Student: We begin with two sequences. The target, a NIL domain-containing protein from bacteria: MARMRVRLTFPSELVQQPIIYRLVKDFDIVPNIRRADVRADHGWMVLELEAAEDGLERGVAWLKTQGVTVDPIERDVVLP
The starting binder, an antibody Fv with a heavy and a light chain: VH: QVQLQESGAEVMKPGASVKISCKATGYTFTNLIMEWVKQRPGHGLEWIGEIKIQKGTTYYNEKFKGKATFTADTSSNTAYMQLSSLTSEDSAVYYCARNSGLPFYWGQGTTLTVSS VL: DIELTQSPATLSVTPGDSVSLSCRASQSVYRNLHWYQQKSHESPRLLIKYISQLESGIPSRFSGSGSGTDFTLSINSVETEDFGMYFCQQTLSDPTTFGGGTKLEIK

Here is the predicted structure of the unmutated complex.
């Protein structure tokens, strides 16, 4: 099992898609939402993702294929 | 290189049950998802559902709930689909397929014939 | 369920012709549209994933295009081994669904 923290940024066409559901169902990724701002036409999330390493790799690749911007976050000491 | 090997063709009587197997070889996914698809002439391809082989978690197309039951043997990387209460409508080719981030990679198919 | 409607049902062509096969979704599937070829007595083979990404080992005469609800598979200069059935698939929503197929046959 591996763990990573990421910031996801959704283009407007993706806000309506069940992206988190697909990560869980298709890649066995357990998401933990740390911060989010999701509106009708844009959004971003900070997630902690836990899965087998090959599941995380495939899931991140799939997010990029969908047009999601995936920015890795190091240890999060900057959160209030 | 991944190979999916399904069990051989079956001829069954109405009312019986059948179990079709699909073994994945040459593959080391931590959690392999095995898909099942039905194909009849003139009816195209219908997704039956899927099983996560390691966890045993199943998802069924609502149309096939009560008809199909999925199980798996994690030690052999083999998925099984049982079809119950067979009728002539169950005569079809049944495919397994692996899912590694969509789309599907297919086995050779198992032909099922249900005849009286 | 998301319906995929493929047209035409049958397309009769001579080797060397260029053809386009249509797949229309009942609602937007975004980029989650894939194409398969199935020759007689064979299992389906992935041709194109995510609208336009050619699968490794597939000849470059195959291409895909479209967006949202309208998708096209194009074959430039059909070869004799290309005759068979072609199916589209959507993977946006459960259950995943397939089009009814287009039969490409020799004229």
């Amino acid at each position: 099992m591996a763990r990573m923290r990421v910031r996801l940024t959704f283009p407007s066409e993706l806000v309506q898609q069940p992206i988190i559901y697909r990560l869980v169902k298709d890649f066995d990724i357990v998401p933990n939402i740390r911060r989010a701002d999701v509106r009708a036409d844009h959004g971003w999330m900070v997630l902690e993702l836990e899965a087998a390493e090959d599941g995380l790799e495939r899931g991140v690749a799939w997010l990029k294929t969908q047009g999601v911007t995936v920015d890795p976050i190091e240890r999060d000491v900057v959160l209030p | 290189q991944v190979q999916l090997q399904e069990s051989g063709a079956e001829v069954m009587k109405p009312g019986a049950s059948v179990k079709i197997s699909c073994k994945a070889t040459g593959y080391t996914f931590t959690n392999l998802i095995m898909e099942w698809v039905k194909q009849r002439p003139g009816h195209g391809l219908e997704w039956i559902g899927e099983i996560k082989i390691q966890k045993g978690t199943t998802y069924y197309n609502e149309k096939f709930k009560g008809k199909a039951t999925f199980t798996a043997d994690t030690s052999s990387n083999t998925a099984y689909m049982q079809l119950s209460s067979l009728t002539s409508e169950d005569s079809a080719v049944y495919y397994c397929a692996r899912n590694s981030g969509l789309p599907f990679y297919w086995g050779q198919g198992t032909t099922l014939t249900v005849s009286s | 369920d998301i319906e995929l409607t493929q047209s035409p049902a049958t397309l009769s062509v001579t080797p060397g012709d260029s053809v386009s096969l249509s797949c229309r979704a009942s609602q937007s599937v975004y980029r989650n549209l894939h194409w398969y070829q199935q020759k007689s007595h064979e299992s389906p083979r992935l041709l194109i994933k995510y609208i336009s990404q050619l699968e490794s080992g597939i000849p470059s005469r195959f291409s895909g295009s479209g967006s949202g609800t309208d998708f096209t598979l194009s074959i430039n200069s059909v070869e004799t081994e290309d005759f068979g059935m072609y199916f589209c698939q959507q993977t946006l929503s459960d259950p995943t669904t397939f089009g009814g197929g287009t039969k490409l046959e020799i004229k």
Where do they meet?

Tutor: Mostly on the target's helices. The site mixes bases (Arg22, Lys25, Arg58), acids (Glu13, Asp26, Asp28, Asp54) and greasy or aromatic residues (Leu14, Ile19, Trp62). The heavy chain covers Asp28, Lys25, Asp54 and Arg58; the light chain covers Gln17, Arg22 and Gln66. Residues are numbered sequentially along each chain. Every structure and every verdict on binding here is computed, and none has been measured.

Student: Is the mutant with glutamate in place of light-chain Ser93 and tyrosine in place of light-chain Asp94 going to bind the target worse?

Tutor: Yes, far worse, by prediction, so the working design is unchanged. Both residues sit in CDR-L3. Ser93 hardly meets the target, but Asp94 forms salt bridges with target Arg22 and Lys25 and a hydrogen bond to Tyr21. The mutant's placement is uncertain, so its new contacts can't be read. Tyrosine has no negative charge to offer those two bases, which may be the cost.

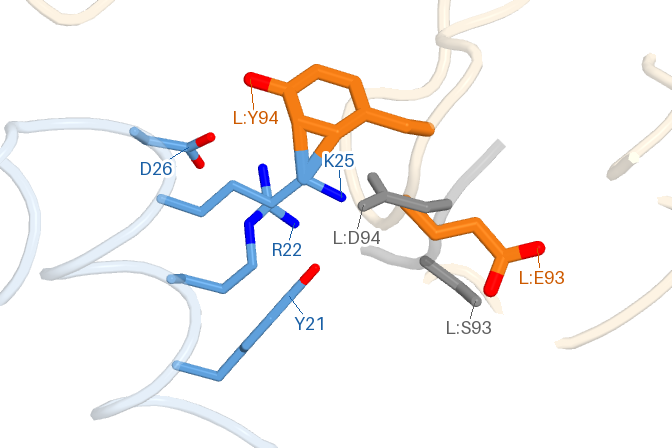
Close-up of glutamate in place of light-chain Ser93 and tyrosine in place of light-chain Asp94, old side chains gray, new ones orange, and target Tyr21, Arg22, Lys25 and Asp26 blue. Only one of the repeated predictions is pictured each time, with dashes for its possible hydrogen bonds; the text goes by what most predictions agree on, which may be fewer bonds.

Student: A basic question: what do threonine in place of heavy-chain Tyr59 and leucine in place of light-chain Tyr50 do to affinity for the target?

Tutor: Together they are predicted to reduce it greatly, and neither is kept. Heavy-chain Tyr59, in CDR-H2, packs against target Lys25. Light-chain Tyr50, in CDR-L2, lies at the edge of Trp62, Thr65 and Gln66. The model finds no dependable pose for the mutant. Both edits remove an aromatic ring, a plausible loss, though the pair can't say which one matters more.

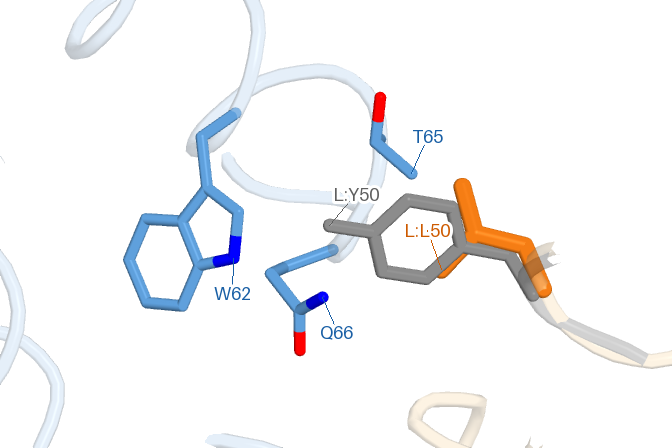
Close-up of leucine in place of light-chain Tyr50, laid onto the earlier design's pose, with target Trp62, Thr65 and Gln66.

Student: Do phenylalanine in place of heavy-chain Gly101 and tyrosine in place of light-chain Asp94 impair binding?

Tutor: Yes, the prediction is severe impairment, and the working design stands. Gly101, in CDR-H3, only grazes target Phe27, Arg58 and Trp62. Asp94 again gives up its charge opposite Arg22 and Lys25, which probably contributes. With no trustworthy pose, the effect of phenylalanine at 101 stays unknown.

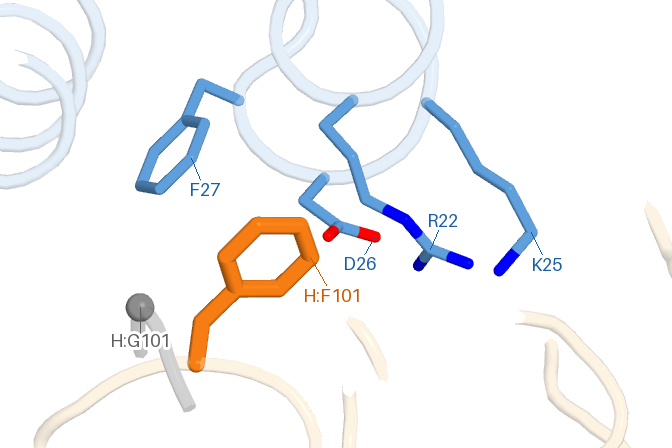
Close-up of phenylalanine in place of heavy-chain Gly101, laid onto the earlier design's pose, with target Arg22, Lys25, Asp26 and Phe27.

Student: Is the mutant with tyrosine in place of heavy-chain Lys52 and arginine in place of light-chain Leu92 going to bind worse?

Tutor: Yes, far worse, the model predicts, and the edits are dropped. Lys52, in CDR-H2, makes a salt bridge with target Asp28 and a hydrogen bond to the backbone of Lys25. Leu92, in CDR-L3, packs on Gln17 and Pro18, while its own backbone bonds to Arg22. The mutant's pose is unresolved. Tyrosine can't replace lysine's positive charge, and arginine brings charge to a spot where a greasy side chain was packed; either could hurt.

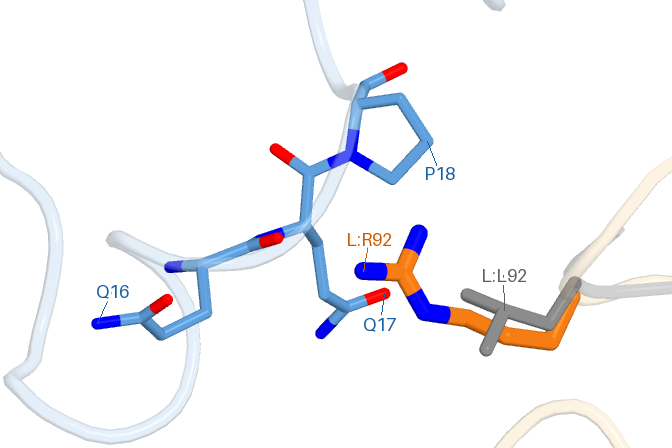
Close-up of arginine in place of light-chain Leu92, laid onto the earlier design's pose, with target Gln16, Gln17 and Pro18.

Student: What do aspartate in place of heavy-chain Phe29 and tyrosine in place of light-chain Leu92 do to affinity?

Tutor: They leave it about where it was, by prediction, so the working design isn't replaced. Phe29, in CDR-H1, packs on target Arg58. Asp29 forms a salt bridge with Arg58 instead, but sits near Asp54, a like charge. Tyr92 keeps all of leucine's contacts. Elsewhere, heavy-chain Thr30 stops packing on Ala52, and Ser100 loses its backbone hydrogen bond to Arg58. The new salt bridge and these losses may roughly cancel.

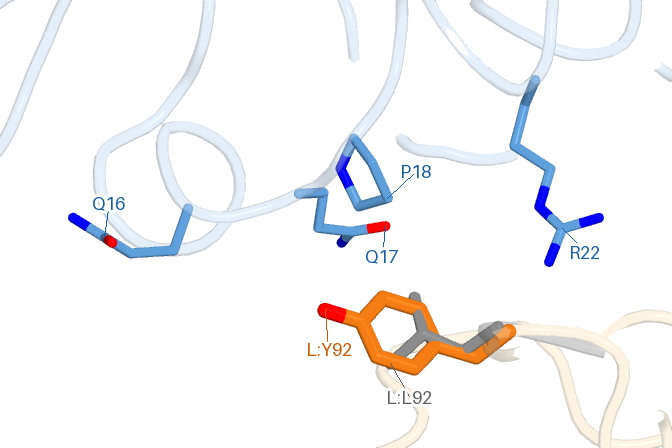
Close-up of tyrosine in place of light-chain Leu92, with target Gln16, Gln17, Pro18 and Arg22.

Student: Do leucine in place of heavy-chain Gly101 and arginine in place of light-chain Asp94 impair binding?

Tutor: Yes, badly, according to the prediction, and nothing carries forward. Position 101 has only slight contact to begin with. At 94, the acid that pairs with target Arg22 and Lys25 becomes a base, so repulsion is a likely problem. The model can't place this mutant reliably, which leaves leucine's own effect open.

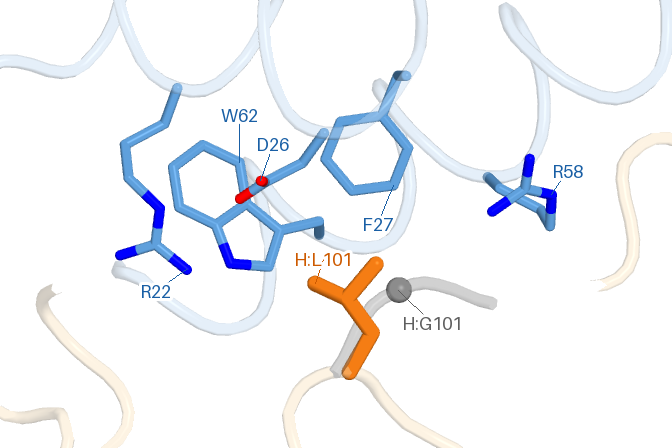
Close-up of leucine in place of heavy-chain Gly101, with target Arg22, Asp26, Phe27, Arg58 and Trp62.

Student: Is the mutant with lysine in place of heavy-chain Ile33 and glutamine in place of light-chain Tyr50 going to bind worse?

Tutor: Yes, worse, as predicted, and the working design holds. Ile33, in CDR-H1, packs on target Asp26. Lysine might be expected to attract that acid, so charge alone doesn't explain the result. Tyr50 again loses its ring beside Trp62, which may matter. The pose is too uncertain to show what either new side chain does.

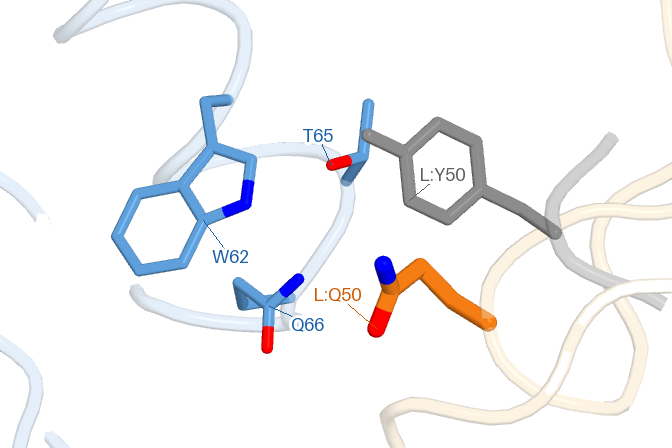
Close-up of glutamine in place of light-chain Tyr50, with target Trp62, Thr65 and Gln66.

Student: What do aspartate in place of heavy-chain Glu50 and histidine in place of light-chain Arg31 do to affinity?

Tutor: They are predicted to lower it sharply, and the working design remains. Glu50, in CDR-H2, forms a salt bridge with target Lys25 despite having Asp26 nearby. Arg31, in CDR-L1, makes only slight contact with Thr65. Aspartate keeps the negative charge but is shorter, so it may not reach Lys25 as well. No clear pose emerges to test that.

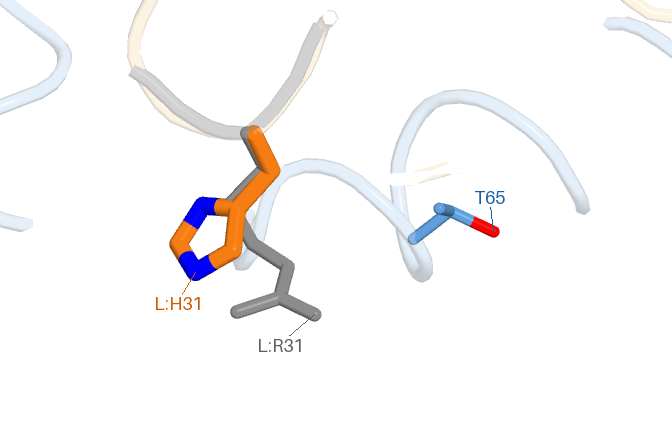
Close-up of histidine in place of light-chain Arg31, laid onto the earlier design's pose, with target Thr65.

Student: Do tryptophan in place of heavy-chain Thr30 and glutamate in place of heavy-chain Tyr59 impair binding?

Tutor: Yes, predicted binding is impaired, and both edits are set aside. Thr30, in CDR-H1, hydrogen-bonds to target Asp54 through both side chain and backbone, and packs on Ala52. Trp30 packs on Ala52 and Asp28 but loses both bonds. Glu59 trades tyrosine's packing on Lys25 for a salt bridge. That bridge evidently isn't enough, perhaps because the polar link to Asp54 is gone.

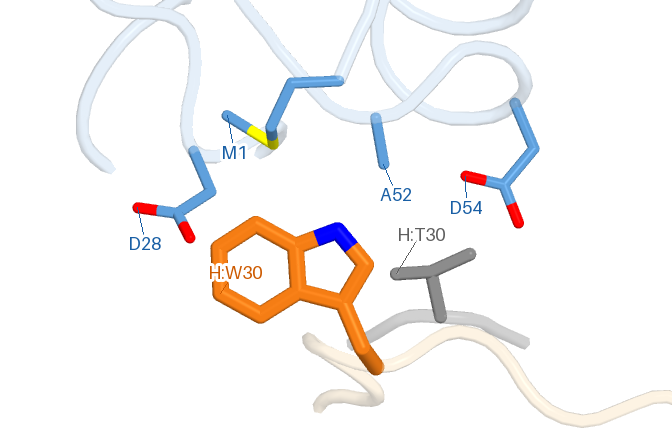
Close-up of tryptophan in place of heavy-chain Thr30, with target Met1, Asp28, Ala52 and Asp54.

Student: Is the mutant with arginine in place of heavy-chain Lys52 and lysine in place of light-chain Asp94 going to bind worse?

Tutor: Yes, worse, on the model's prediction, so neither edit stays. Arg52 keeps the hydrogen bond to the backbone of target Lys25 but loses the packing and salt bridge with Asp28. Lys94 gives up the salt bridges with Arg22 and Lys25, presumably because like charges repel. Light-chain Asn32 and the backbone of Thr91 gain hydrogen bonds to Arg22, but heavy-chain Ile33, Glu50 and Tyr59 lose their contacts with Asp26 and Lys25.

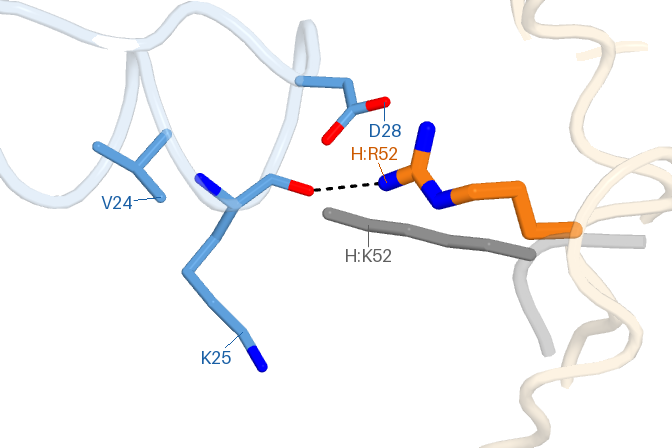
Close-up of arginine in place of heavy-chain Lys52, with target Val24, Lys25 and Asp28.

Student: What do glycine in place of light-chain Thr91 and arginine in place of light-chain Asp94 do to affinity?

Tutor: They cut it heavily, by prediction, and the working design is kept. Thr91, in CDR-L3, has only a light touch on target Arg22. Arg94 puts a positive charge where Asp94 had been pairing with Arg22 and Lys25, the likelier source of trouble. The mutant's own contacts can't be read with confidence.

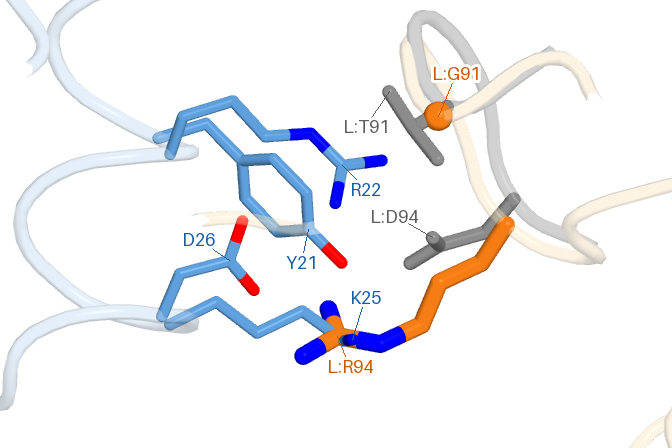
Close-up of glycine in place of light-chain Thr91 and arginine in place of light-chain Asp94, laid onto the earlier design's pose, with target Tyr21, Arg22, Lys25 and Asp26.

Student: Do arginine in place of heavy-chain Lys55 and tryptophan in place of light-chain Leu92 impair binding?

Tutor: No, they are predicted to improve it, and both enter the working design. Arg55, in CDR-H2, keeps lysine's packing and salt bridge with target Asp28. Trp92 still packs on Gln17 and Pro18, keeps its backbone bond to Arg22, and now also packs on Ile19, Arg22 and Trp62. Its larger aromatic surface probably helps, though the edits weren't separated. Some heavy-chain contacts fade: Phe29 with Arg58, and Thr30 with Ala52 and, through its backbone, Asp54.

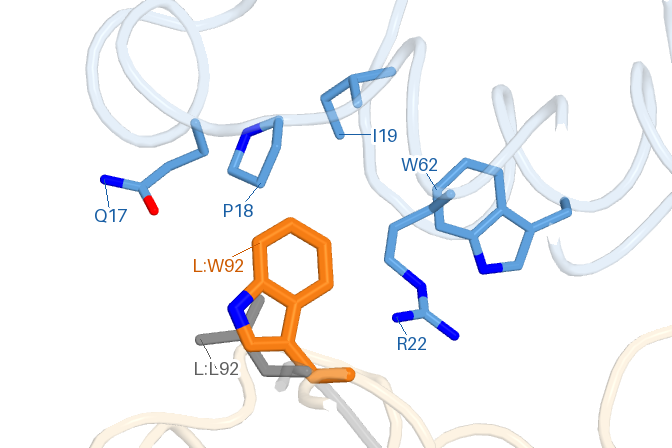
Close-up of tryptophan in place of light-chain Leu92, with target Gln17, Pro18, Ile19, Arg22 and Trp62.

Student: Starting from that design, is the mutant with leucine in place of heavy-chain Asn31 and valine in place of light-chain Asp94 going to bind worse?

Tutor: Yes, far worse, the prediction says, and the working design keeps its Asn31 and Asp94. Asn31, in CDR-H1, now packs on target Ala52. Asp94 still has its salt bridges with Arg22 and Lys25. Valine is uncharged and can't form them, a reasonable explanation, although the mutant's pose is unclear and leucine may contribute.

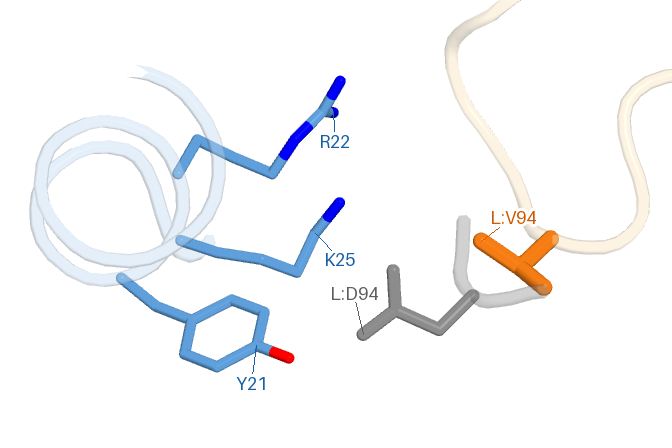
Close-up of valine in place of light-chain Asp94, with target Tyr21, Arg22 and Lys25.

Student: What do tyrosine in place of heavy-chain Phe29 and aspartate in place of heavy-chain Ser100 do to affinity?

Tutor: They raise it, by prediction, and both join the working design. Phe29 had lost steady contact with the target; Tyr29 packs on Arg58 and hydrogen-bonds to it. In CDR-H3, Ser100 had packed on Arg58 with a backbone hydrogen bond, and Asp100 makes a salt bridge there instead. An acid facing a base is a sensible match, but the two edits share any credit. Thr30 also regains its bonds to Asp54, while Trp92 no longer packs on Pro18 or Arg22.

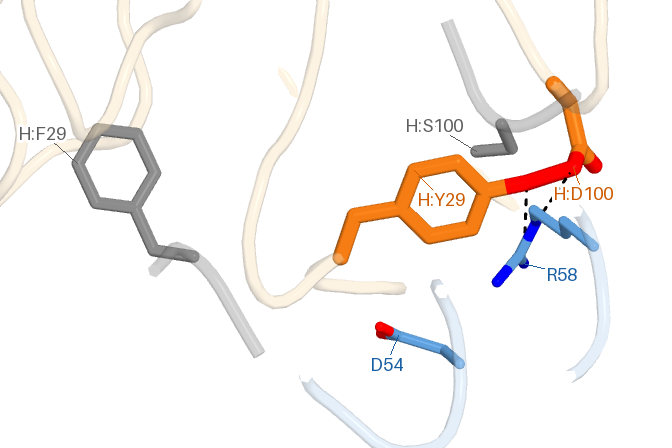
Close-up of tyrosine in place of heavy-chain Phe29 and aspartate in place of heavy-chain Ser100, with target Asp54 and Arg58.

Student: Do glutamine in place of heavy-chain Tyr29 and glutamine in place of light-chain Asn32 impair binding?

Tutor: Yes, severely, in the model's prediction, and the working design stays put. Tyr29 gives up its aromatic ring on target Arg58, a possible cause. Asn32, in CDR-L1, hydrogen-bonds to Trp62 and Gln66; glutamine has the same amide on a longer chain, which may not fit as well. The pose is too doubtful to choose between them.

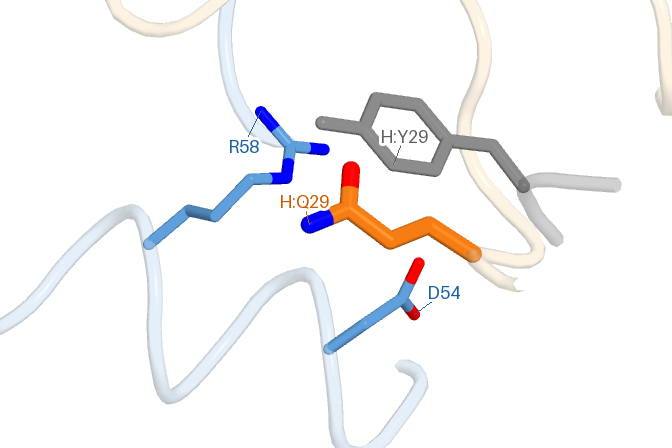
Close-up of glutamine in place of heavy-chain Tyr29, with target Asp54 and Arg58.

Student: Is the mutant with arginine in place of heavy-chain Lys52 and isoleucine in place of light-chain Gln53 going to bind worse?

Tutor: Yes, worse, by prediction, and neither edit is adopted. Arg52 again holds the backbone of target Lys25 but loses Asp28, and its charge now sits close to that of Lys25, a likely penalty. Ile53, in CDR-L2, meets Thr65 as faintly as glutamine did. Tyr29 and Asp100 also lose their contacts with Arg58; light-chain Tyr30 gains only a hydrogen bond to Gln17.

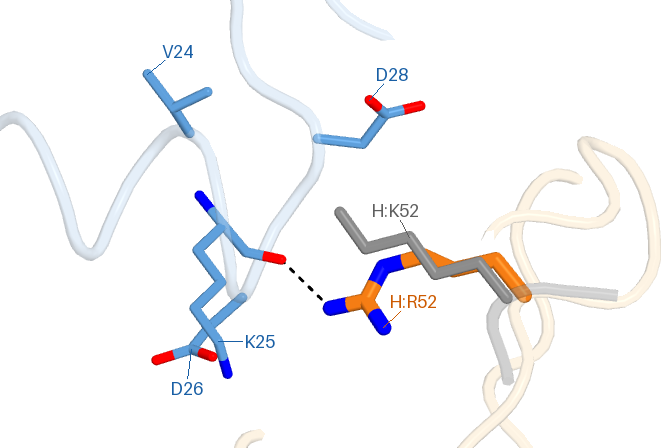
Close-up of arginine in place of heavy-chain Lys52, with target Val24, Lys25, Asp26 and Asp28.

Student: What do serine in place of heavy-chain Tyr29 and asparagine in place of light-chain Trp92 do to affinity?

Tutor: They reduce it, the model predicts, so the tyrosine and tryptophan remain. Ser29 hydrogen-bonds to target Asp54 but leaves Arg58. Asn92 bonds to Gln17 and keeps the backbone link to Arg22, yet no longer packs on Ile19 or Trp62. Heavy-chain Leu102 also comes away from Asp26 and Trp62. Small polar side chains probably can't replace the lost aromatic packing.

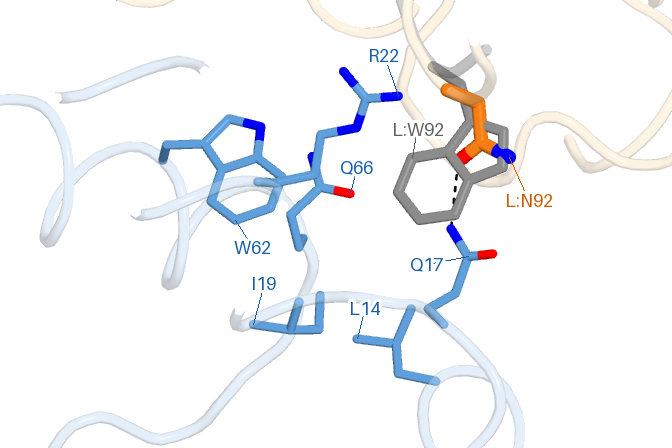
Close-up of asparagine in place of light-chain Trp92, with target Leu14, Gln17, Ile19, Arg22, Trp62 and Gln66.

Student: Do isoleucine in place of heavy-chain Gly101 and valine in place of heavy-chain Pro103 impair binding?

Tutor: No, predicted binding improves, and both are carried forward. Ile101 packs on target Arg58 and Trp62, where glycine had little to offer; its added greasy surface is a likely benefit. Residue 103, also in CDR-H3, has no steady target contact before or after, so its part is unclear. Three hydrogen bonds disappear: Tyr29 to Arg58, light-chain Tyr30 to the backbone of Glu13, and Asn32 to Trp62.

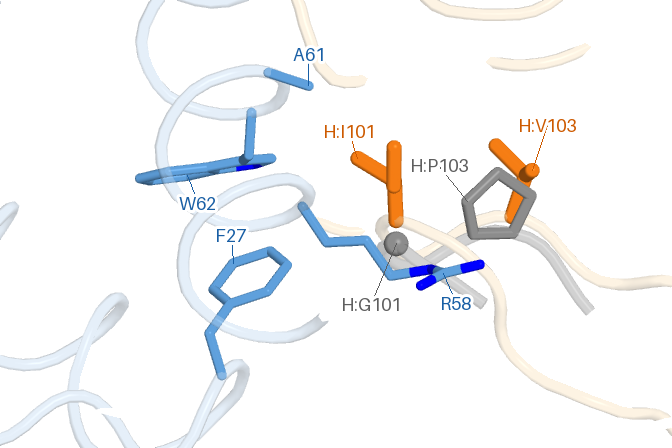
Close-up of isoleucine in place of heavy-chain Gly101 and valine in place of heavy-chain Pro103, with target Phe27, Arg58, Ala61 and Trp62.

Student: Which design ends up best?

Tutor: This last one, predicted to bind far better than the start. It carries Tyr29, Arg55, Asp100, Ile101 and Val103 in the heavy chain and Trp92 in the light chain. Its sequence: VH: QVQLQESGAEVMKPGASVKISCKATGYTYTNLIMEWVKQRPGHGLEWIGEIKIQRGTTYYNEKFKGKATFTADTSSNTAYMQLSSLTSEDSAVYYCARNDILVFYWGQGTTLTVSS VL: DIELTQSPATLSVTPGDSVSLSCRASQSVYRNLHWYQQKSHESPRLLIKYISQLESGIPSRFSGSGSGTDFTLSINSVETEDFGMYFCQQTWSDPTTFGGGTKLEIK

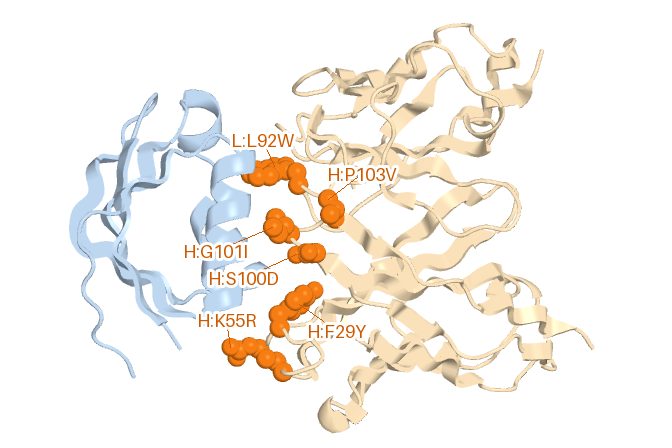
The whole final complex, target pale blue and binder pale orange, with the side chains that differ from the start as orange spheres.

Student: So what does this target want from a binder?

Tutor: The predictions favor matching its charges and covering Trp62. Opposite target Arg22 and Lys25, keep an acid at light-chain 94: tyrosine, valine, lysine and arginine all accompany losses, though always beside another edit. Glutamate at heavy-chain 50 also serves Lys25, and its shorter relative aspartate appears in a much weaker mutant. Opposite Asp28, favor lysine at heavy-chain 52, since arginine loses that salt bridge in both its trials; at 55, arginine keeps it.

Near Arg58, the best design has tyrosine at heavy-chain 29 and aspartate at 100. Glutamine or serine at 29 goes with weaker predicted binding, while aspartate there came out even in the starting design. Thr30 suits Asp54 through its hydrogen bonds.

Around Trp62, favor tryptophan at light-chain 92, an aromatic at light-chain 50 and isoleucine at heavy-chain 101. Phenylalanine and leucine at 101 were tried only alongside the loss of Asp94, so they aren't ruled out. Above all, avoid putting positive charge against Arg22 and Lys25, or giving up aromatic packing for small polar groups. Most edits came in pairs, so these remain leanings, not proofs.